# Mutating a nanobody against the sulfur reduction protein DsrE

The target is the bacterial sulfur reduction protein DsrE.

Target sequence: MKLAVILTKPPYGDVQAAEALRHSLGAVGDEIDLTMVLVDGGVLLSRKGQSQGETGYTNLGETLKDVVDMGGEVFADKTSLKECGLDVDDLIEGVQVVNGYDISERVRDADKTMIF

Starting nanobody: EVQLVESGGGLVQPGRSLTLSCAASGFTVDEYFMGWYRQAPGKQRELVAAIFKTLTYAADSVKGRFTISRDNAKNSIYLQMNSLRPEDTALYYCAALEASSRHMYWGQGTQVTVSS

Computed backbone of the complex, before any changes:
């Protein structure tokens, strides 16, 4: 089974990014082929060096890296990165920069898609 | 040497509650993806609930009834199972996923049987 998890919202509210990560963790733990796609404000989740802030939640960016390490694929939209002022050098290792064509192909290939 | 030892399984009547425990050694439970899995006779093993850092996951079939928790001082995780149903009957496994190696460590399992 292939699951696509799309994150559109930045991590600063913690609700949508945390929910996306929860489903992504469930997918990798259940041996589902996971594709995370970060678009719009969601690309901010992939920025390295982010502190978790003072919310009591763990650093969600570190959790994203752990999803990659567990075998999940994570893609960040190139246009969205530009709009957020991020270069590839600003990203957590393992996050792949893709264009809209690549995103649409991966979402089309998924058996299930969740949007946050 | 990683070891996971489950306990707390047994025979219970439908609608009752049960708490499973998993004691870990050889690693710290807050460092790994920790999950409860179950396998009913003739079925594939499935992830029931997971905890990683501050995030938790529960499968749709048990959401609202089962709660995973972690006690770092006892290096243990737990599964609180409420409102048990006959379809929850299975061998329940504690497992740990080491993100860097993608290696899954398994306990021996503890049997839960829900029957009147």
């Amino acid at each position: 089974m292939k699951l696509a998890v799309i994150l559109t919202k930045p991590p600063y509210g913690d609700v949508q990014a945390a929910e996306a990560l929860r489903h992504s963790l469930g997918a990798v733990g259940d041996e589902i082929d996971l594709t995370m796609v970060l678009v719009d404000g969601g690309v901010l989740l992939s920025r390295k060096g982010q502190s978790q802030g003072e919310t009591g939640y763990t650093n969600l960016g570190e959790t994203l890296k752990d999803v990659v390490d567990m075998g999940g694929e994570v893609f960040a939209d190139k246009t969205s990165l530009k709009e957020c002022g991020l270069d590839v050098d600003d990203l957590i290792e393992g996050v792949q920069v893709v264009n809209g064509y690549d995103i649409s192909e991966r979402v089309r290939d998924a058996d299930k898609t969740m949007i946050f | 040497e990683v070891q996971l030892v489950e306990s707390g399984g047994g025979l219970v009547q439908p609608g009752r509650s049960l708490t499973l425990s998993c004691a870990a050694s050889g690693f710290t439970v807050d460092e790994y993806f920790m999950g409860w899995y179950r396998q009913a006779p003739g079925k594939q093993r499935e992830l029931v609930a997971a905890i990683f850092k501050t995030l938790t996951y529960a499968a749709d079939s048990v959401k609202g009834r089962f709660t995973i928790s972690r006690d770092n001082a006892k290096n243990s995780i737990y599964l609180q199972m409420n409102s048990l149903r006959p379809e929850d009957t299975a061998l329940y496994y504690c497992a740990a996923l080491e993100a860097s190696s993608r290696h899954m460590y398994w306990g021996q399992g503890t049997q839960v049987t829900v029957s009147s």

All structures and changes in binding described here are predictions, not measurements.

## Round 1: Lys53→Arg and Thr54→Lys

Both mutations fall in the binder's CDR2 (numbering is sequential along each chain). Lys53 forms a salt bridge with target Asp66, and Thr54 rests against target Thr58. The pair is predicted to be a step back from the starting design, which remains our reference. The variant has no reliable pose, so its contacts cannot tell us which mutation is responsible.

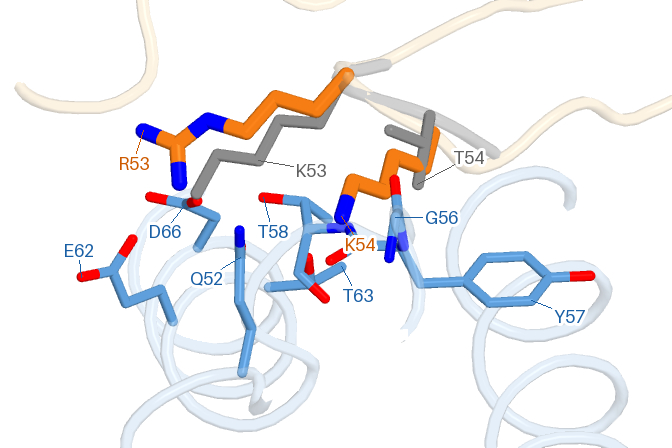
Lys53→Arg and Thr54→Lys are overlaid on the reference pose, with old side chains gray, new ones orange and target residues, including Thr58 and Asp66, blue. In every panel, a dashed line is a polar contact in that particular model; only those that persist from model to model count as bonds in the text.

## Round 2: Thr56→Asp and Arg102→Thr

Thr56 in CDR2 only grazes target Arg22. Arg102 in CDR3 hydrogen-bonds to the backbone of target Asp69 and lies against Met70 and Gly71. The predicted outcome is a loss of affinity. The new contacts are uncertain. Threonine is probably too short to stand in for arginine, but the aspartate could also contribute.

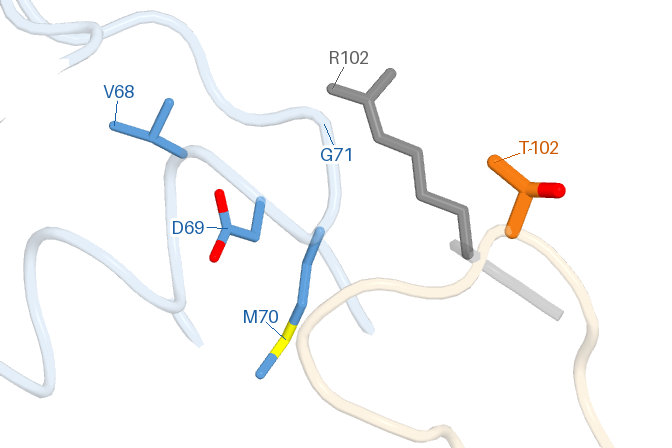
Arg102→Thr is overlaid on the reference pose beside target Asp69, Met70 and Gly71.

## Round 3: Lys53→Gln and Arg102→Tyr

Two positive binder residues become neutral, one facing target Asp66 and the other the Asp69 backbone. Together they produce weaker predicted binding. No dependable pose emerges. Losing either the salt bridge or the hydrogen bond could account for the result.

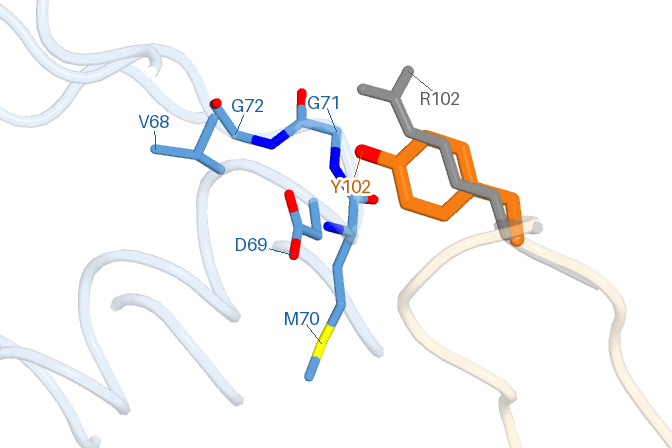
Arg102→Tyr is shown on the reference pose with target residues Val68 to Gly72.

## Round 4: Phe33→Arg and Arg102→Gly

Phe33 in CDR1 sits against target Leu25 and Gly29, while Arg102 covers target Asp69 to Gly71. These mutations make for a worse predicted binder. It cannot be placed with confidence. A charge on a nonpolar patch and a deleted side chain are both plausible costs, and we cannot separate them.

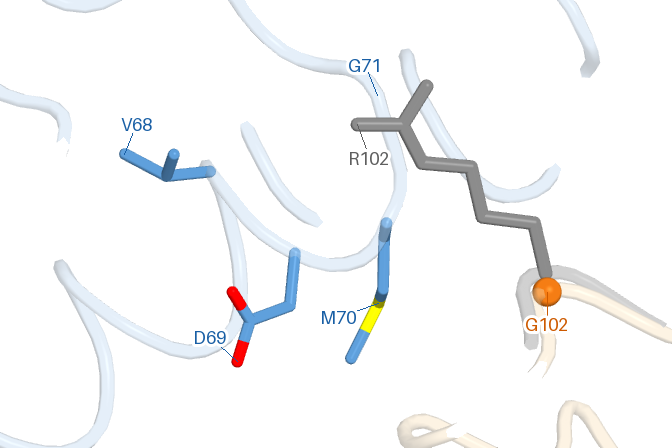
Arg102→Gly is superimposed on the reference pose near target Asp69 and Met70.

## Round 5: Leu55→Ala and Thr56→Asp

In CDR2, Leu55 nestles against Leu21, Arg22 and Leu25 of a target helix, and Thr56 brushes Arg22. The computed result is a regression from the reference. The pose is unresolved. Alanine would cover less hydrophobic surface, but Thr56→Asp has now appeared in two losing pairs and may share the blame.

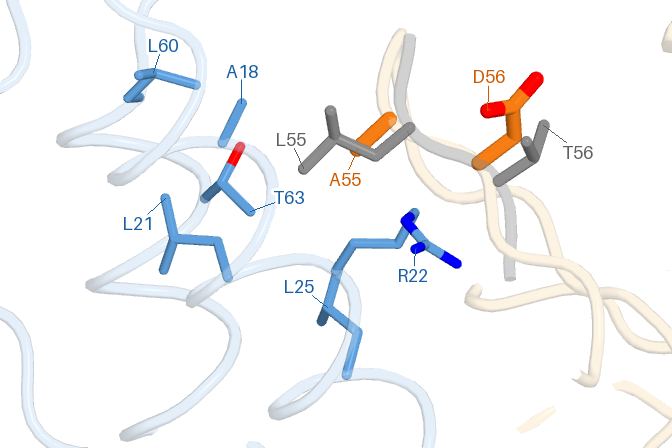
Leu55→Ala and Thr56→Asp are shown with target Leu21, Arg22 and Leu25.

## Round 6: Arg102→Ile

Here binder Arg102, the partner of target Asp69, Met70 and Gly71, changes alone. Affinity is predicted to fall. There is no trustworthy pose to inspect, but isoleucine's side chain cannot donate a hydrogen bond, which suggests that the link to the Asp69 backbone matters.

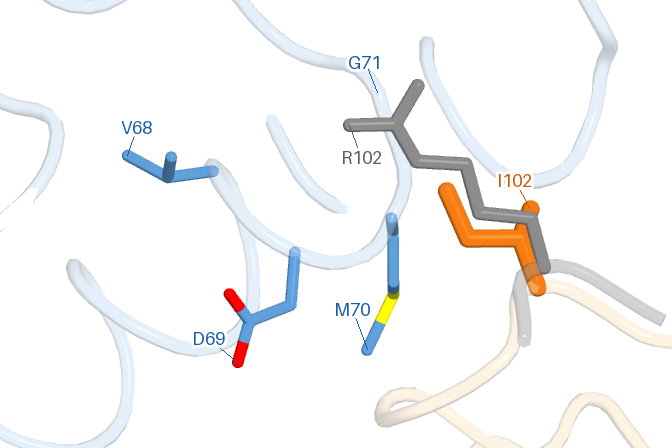
Arg102→Ile is overlaid on the reference pose with target residues Val68 to Gly71.

## Round 7: Arg102→Leu

Leucine, which branches farther from the backbone than isoleucine, replaces the same arginine beside target Met70 and Gly71. The mutation produces weaker modelled binding. Its contacts cannot be assigned, though a second failed aliphatic shape implies that hydrophobic contact with Met70 is not enough.

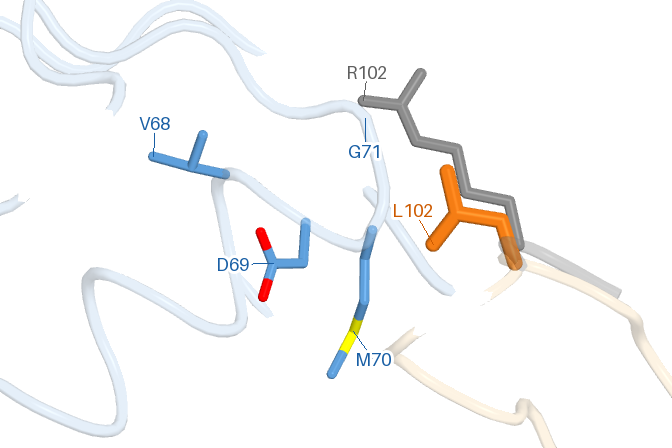
Arg102→Leu is drawn on the reference pose beside target Met70 and Gly71.

## Round 8: Arg102→Lys

Lysine keeps a positive charge and a hydrogen-bond donor where binder Arg102 meets the backbone of target Asp69. It makes for a worse binder in the prediction. The geometry is again uncertain. Charge alone seems insufficient, and the site may need arginine's longer reach or its flat guanidinium group.

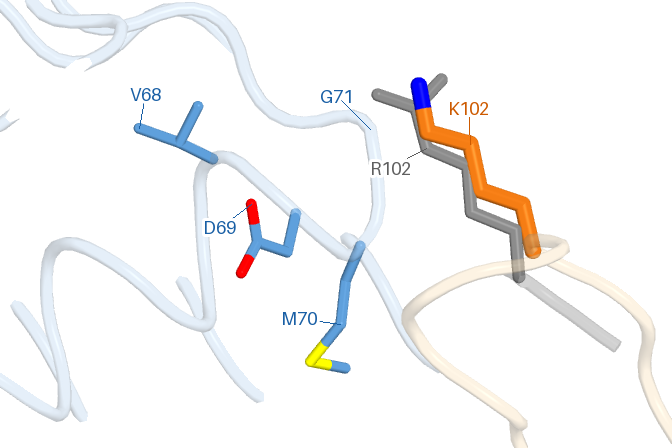
Arg102→Lys is shown with target Asp69, Met70 and Gly71.

## Round 9: Met104→Phe

Met104 in CDR3 makes only glancing contact with target Gly29. Phenylalanine is a predicted improvement, and this variant becomes the reference. The ring lies against target Glu31. A broad, rigid side chain probably covers this edge of the site better than flexible methionine does.

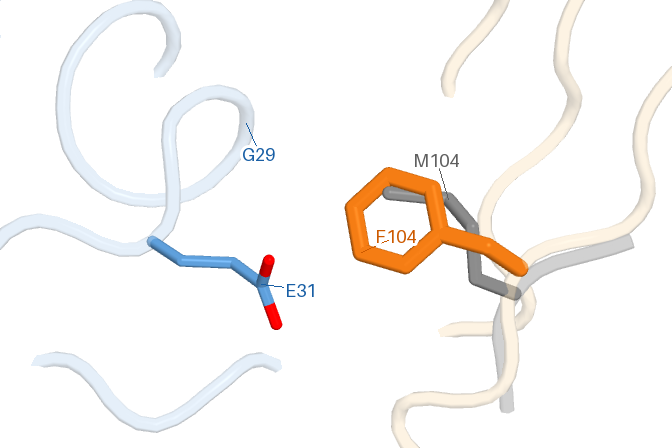
Met104→Phe is shown beside target Gly29 and Glu31.

## Round 10: Phe52→Leu

Phe52 in CDR2 touches target Leu25, Thr63, Asp66 and Met70. The predicted outcome is a gain of affinity, so leucine is carried forward with Phe104. Leu52 keeps only the Leu25 and Asp66 contacts, and binder Ala99 loses touch with target Met70. Those losses do not explain the gain. Perhaps the smaller side chain fits against the helices with less strain.

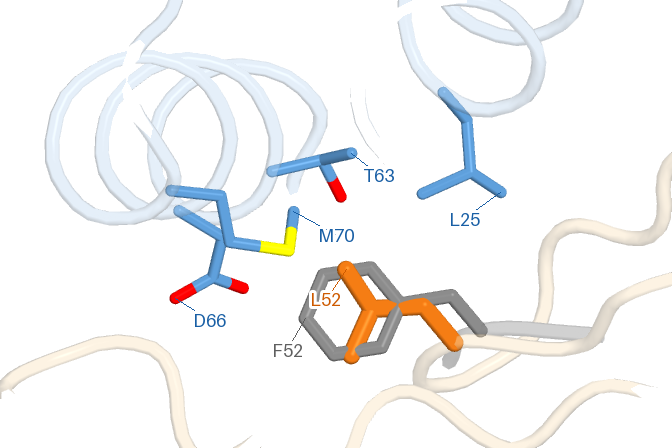
Phe52→Leu is shown among target Leu25, Thr63, Asp66 and Met70.

## Round 11: Phe33→Ile

In the current reference, the CDR1 ring of Phe33 rests on target Gly29 and Met70. Isoleucine produces far weaker predicted binding, and Phe33 stays. The variant has no convincing pose. Glycine leaves a flat patch on a helix, which an aromatic ring may cover much better than a shorter, β-branched side chain.

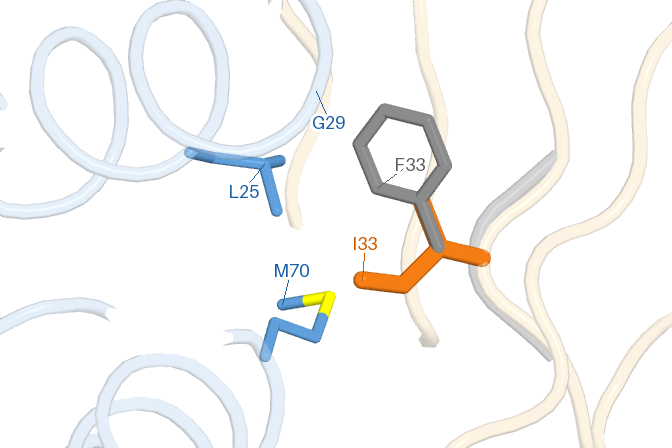
Phe33→Ile is overlaid on the reference pose with target Leu25, Gly29 and Met70.

## Round 12: Lys53→Arg and Ser100→Lys

Lys53 in CDR2 pairs with target Asp66, while Ser100 in CDR3 has no consistent partner on the target. The two mutations make for a better predicted binder, and both enter the reference.

Arg53 forms salt bridges with target Glu62 and Asp66 and leans on Glu62 and Thr63, while Lys100 lies against target Asp69. Binder Tyr37 and Ala99 also regain their packing against target Gly29 and Met70, respectively. Long, positive side chains plausibly suit this acidic helix, although neither mutation can be credited alone. Lys53→Arg also appeared in round 1, which casts suspicion on Thr54→Lys there, though the background differed.

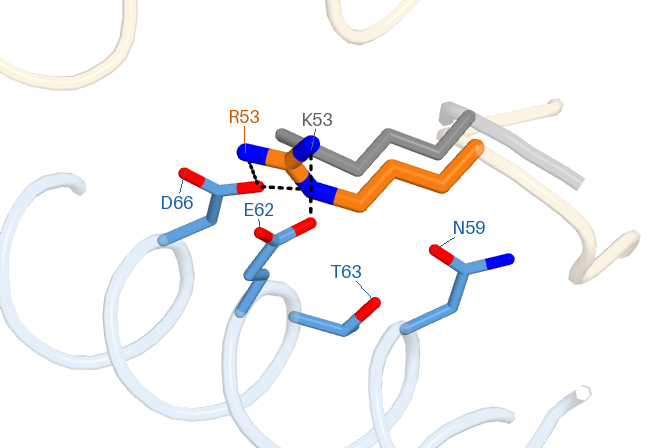
Lys53→Arg is shown with target Asn59, Glu62, Thr63 and Asp66.

## Round 13: Arg102→Phe

Binder Arg102 still holds the backbone of target Asp69 and lies along Met70 and Gly71. Phenylalanine is predicted to be a large regression from the reference. Its placement is unreliable. The ring is flat like a guanidinium group but has neither charge nor donors, so flatness alone apparently does not serve.

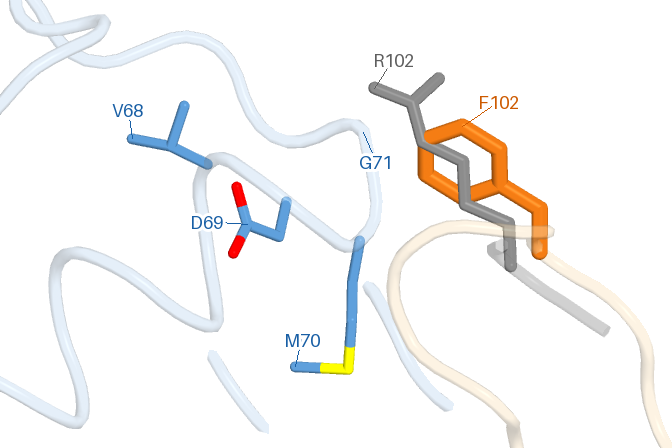
Arg102→Phe is shown beside target residues Val68 to Gly71.

## Round 14: Phe104→Tyr

This mutation adds a hydroxyl to the CDR3 ring that rests on target Glu31. Predicted affinity is about the same, and the reference keeps Phe104. Tyr104 hydrogen-bonds to the backbone of target Gly29 but gives up the packing against Glu31, and the two effects may roughly cancel.

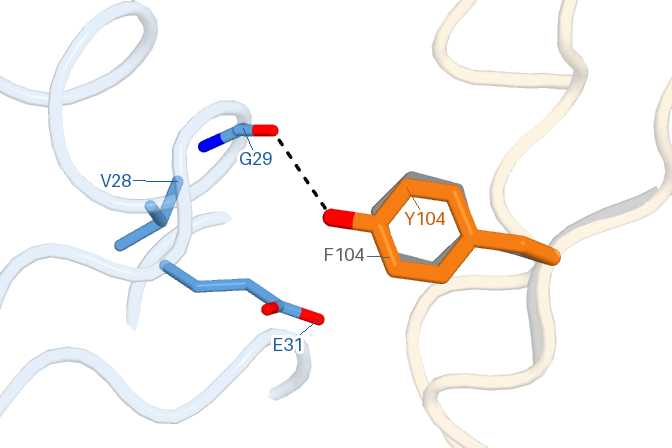
Phe104→Tyr is shown with target Val28, Gly29 and Glu31.

## Round 15: Arg53→Asp

The charge is reversed at binder Arg53, which bridges target Glu62 and Asp66 and touches Thr63. This produces weaker computed binding, so Arg53 is retained. Asp53 hydrogen-bonds to Thr63, but both salt bridges are gone and its carboxylate sits close to Asp66. Binder Ala99 also loses contact with target Met70. Trading attraction for repulsion is the likely cost.

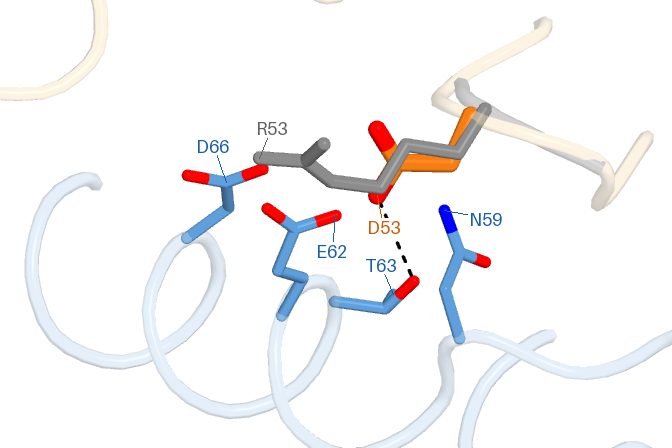
Arg53→Asp is shown near target Glu62, Thr63 and Asp66.

## Round 16: Arg102→Asn

Asparagine puts a neutral amide where binder Arg102 contacts target Asp69, Met70 and Gly71. It makes for a far worse predicted binder. No pose is secure enough to interpret. Asparagine can donate hydrogen bonds, but it is probably too short to reach the same backbone.

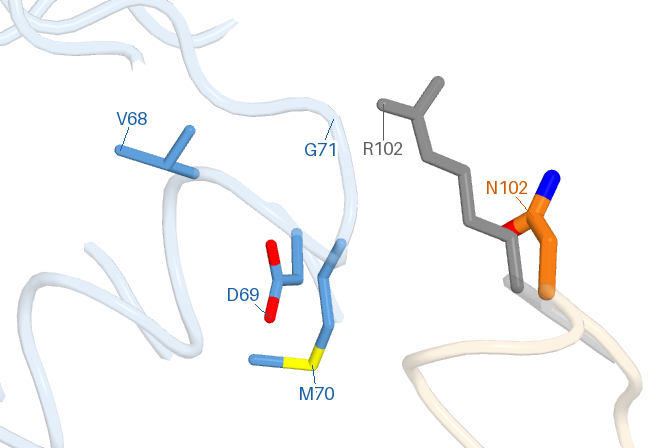
Arg102→Asn is overlaid on the reference pose beside target Asp69, Met70 and Gly71.

## The best design and what DsrE favors

The best design is the reference from round 12, carrying Phe52→Leu, Lys53→Arg, Ser100→Lys and Met104→Phe. It is predicted to bind far better than the start, and its interface is modelled with confidence.

Final sequence: EVQLVESGGGLVQPGRSLTLSCAASGFTVDEYFMGWYRQAPGKQRELVAAILRTLTYAADSVKGRFTISRDNAKNSIYLQMNSLRPEDTALYYCAALEAKSRHFYWGQGTQVTVSS

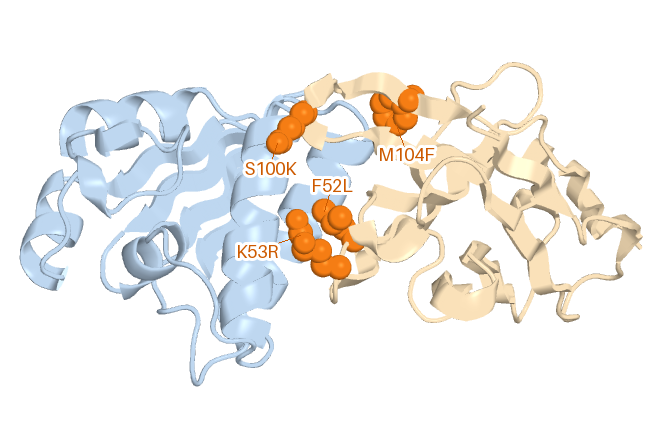
The whole final complex is shown with the target pale blue, the binder pale orange and the side chains that differ from the start as orange spheres.

The predictions favor a nonpolar centre over target Leu21, Leu25, Gly26, Gly29 and Met70, supplied by binder Phe33, Leu52, Leu55, Tyr57, Leu97 and Ala99. Shape seems to matter, since position 33 prefers phenylalanine to isoleucine, whereas position 52 prefers leucine to phenylalanine. Framework residues Tyr37 and Leu47 add packing and hydrogen bonds at target Gly29 and Asp30, though neither is varied here. Nearby, binder position 104 favors an aromatic ring, with phenylalanine and tyrosine about equal.

Opposite target Glu62, Asp66 and Asp69, the models favor long, positive side chains, with binder Arg53 and Lys100 supported as a pair. Binder position 102 calls for arginine, which reaches the target backbone at the end of that helix and outperforms every replacement tried, even lysine.

The predictions therefore argue against replacing Arg102, removing the ring at position 33 or placing an acid at position 53. Thr54→Lys, Leu55→Ala and Thr56→Asp also deserve caution, although each appears only alongside another mutation.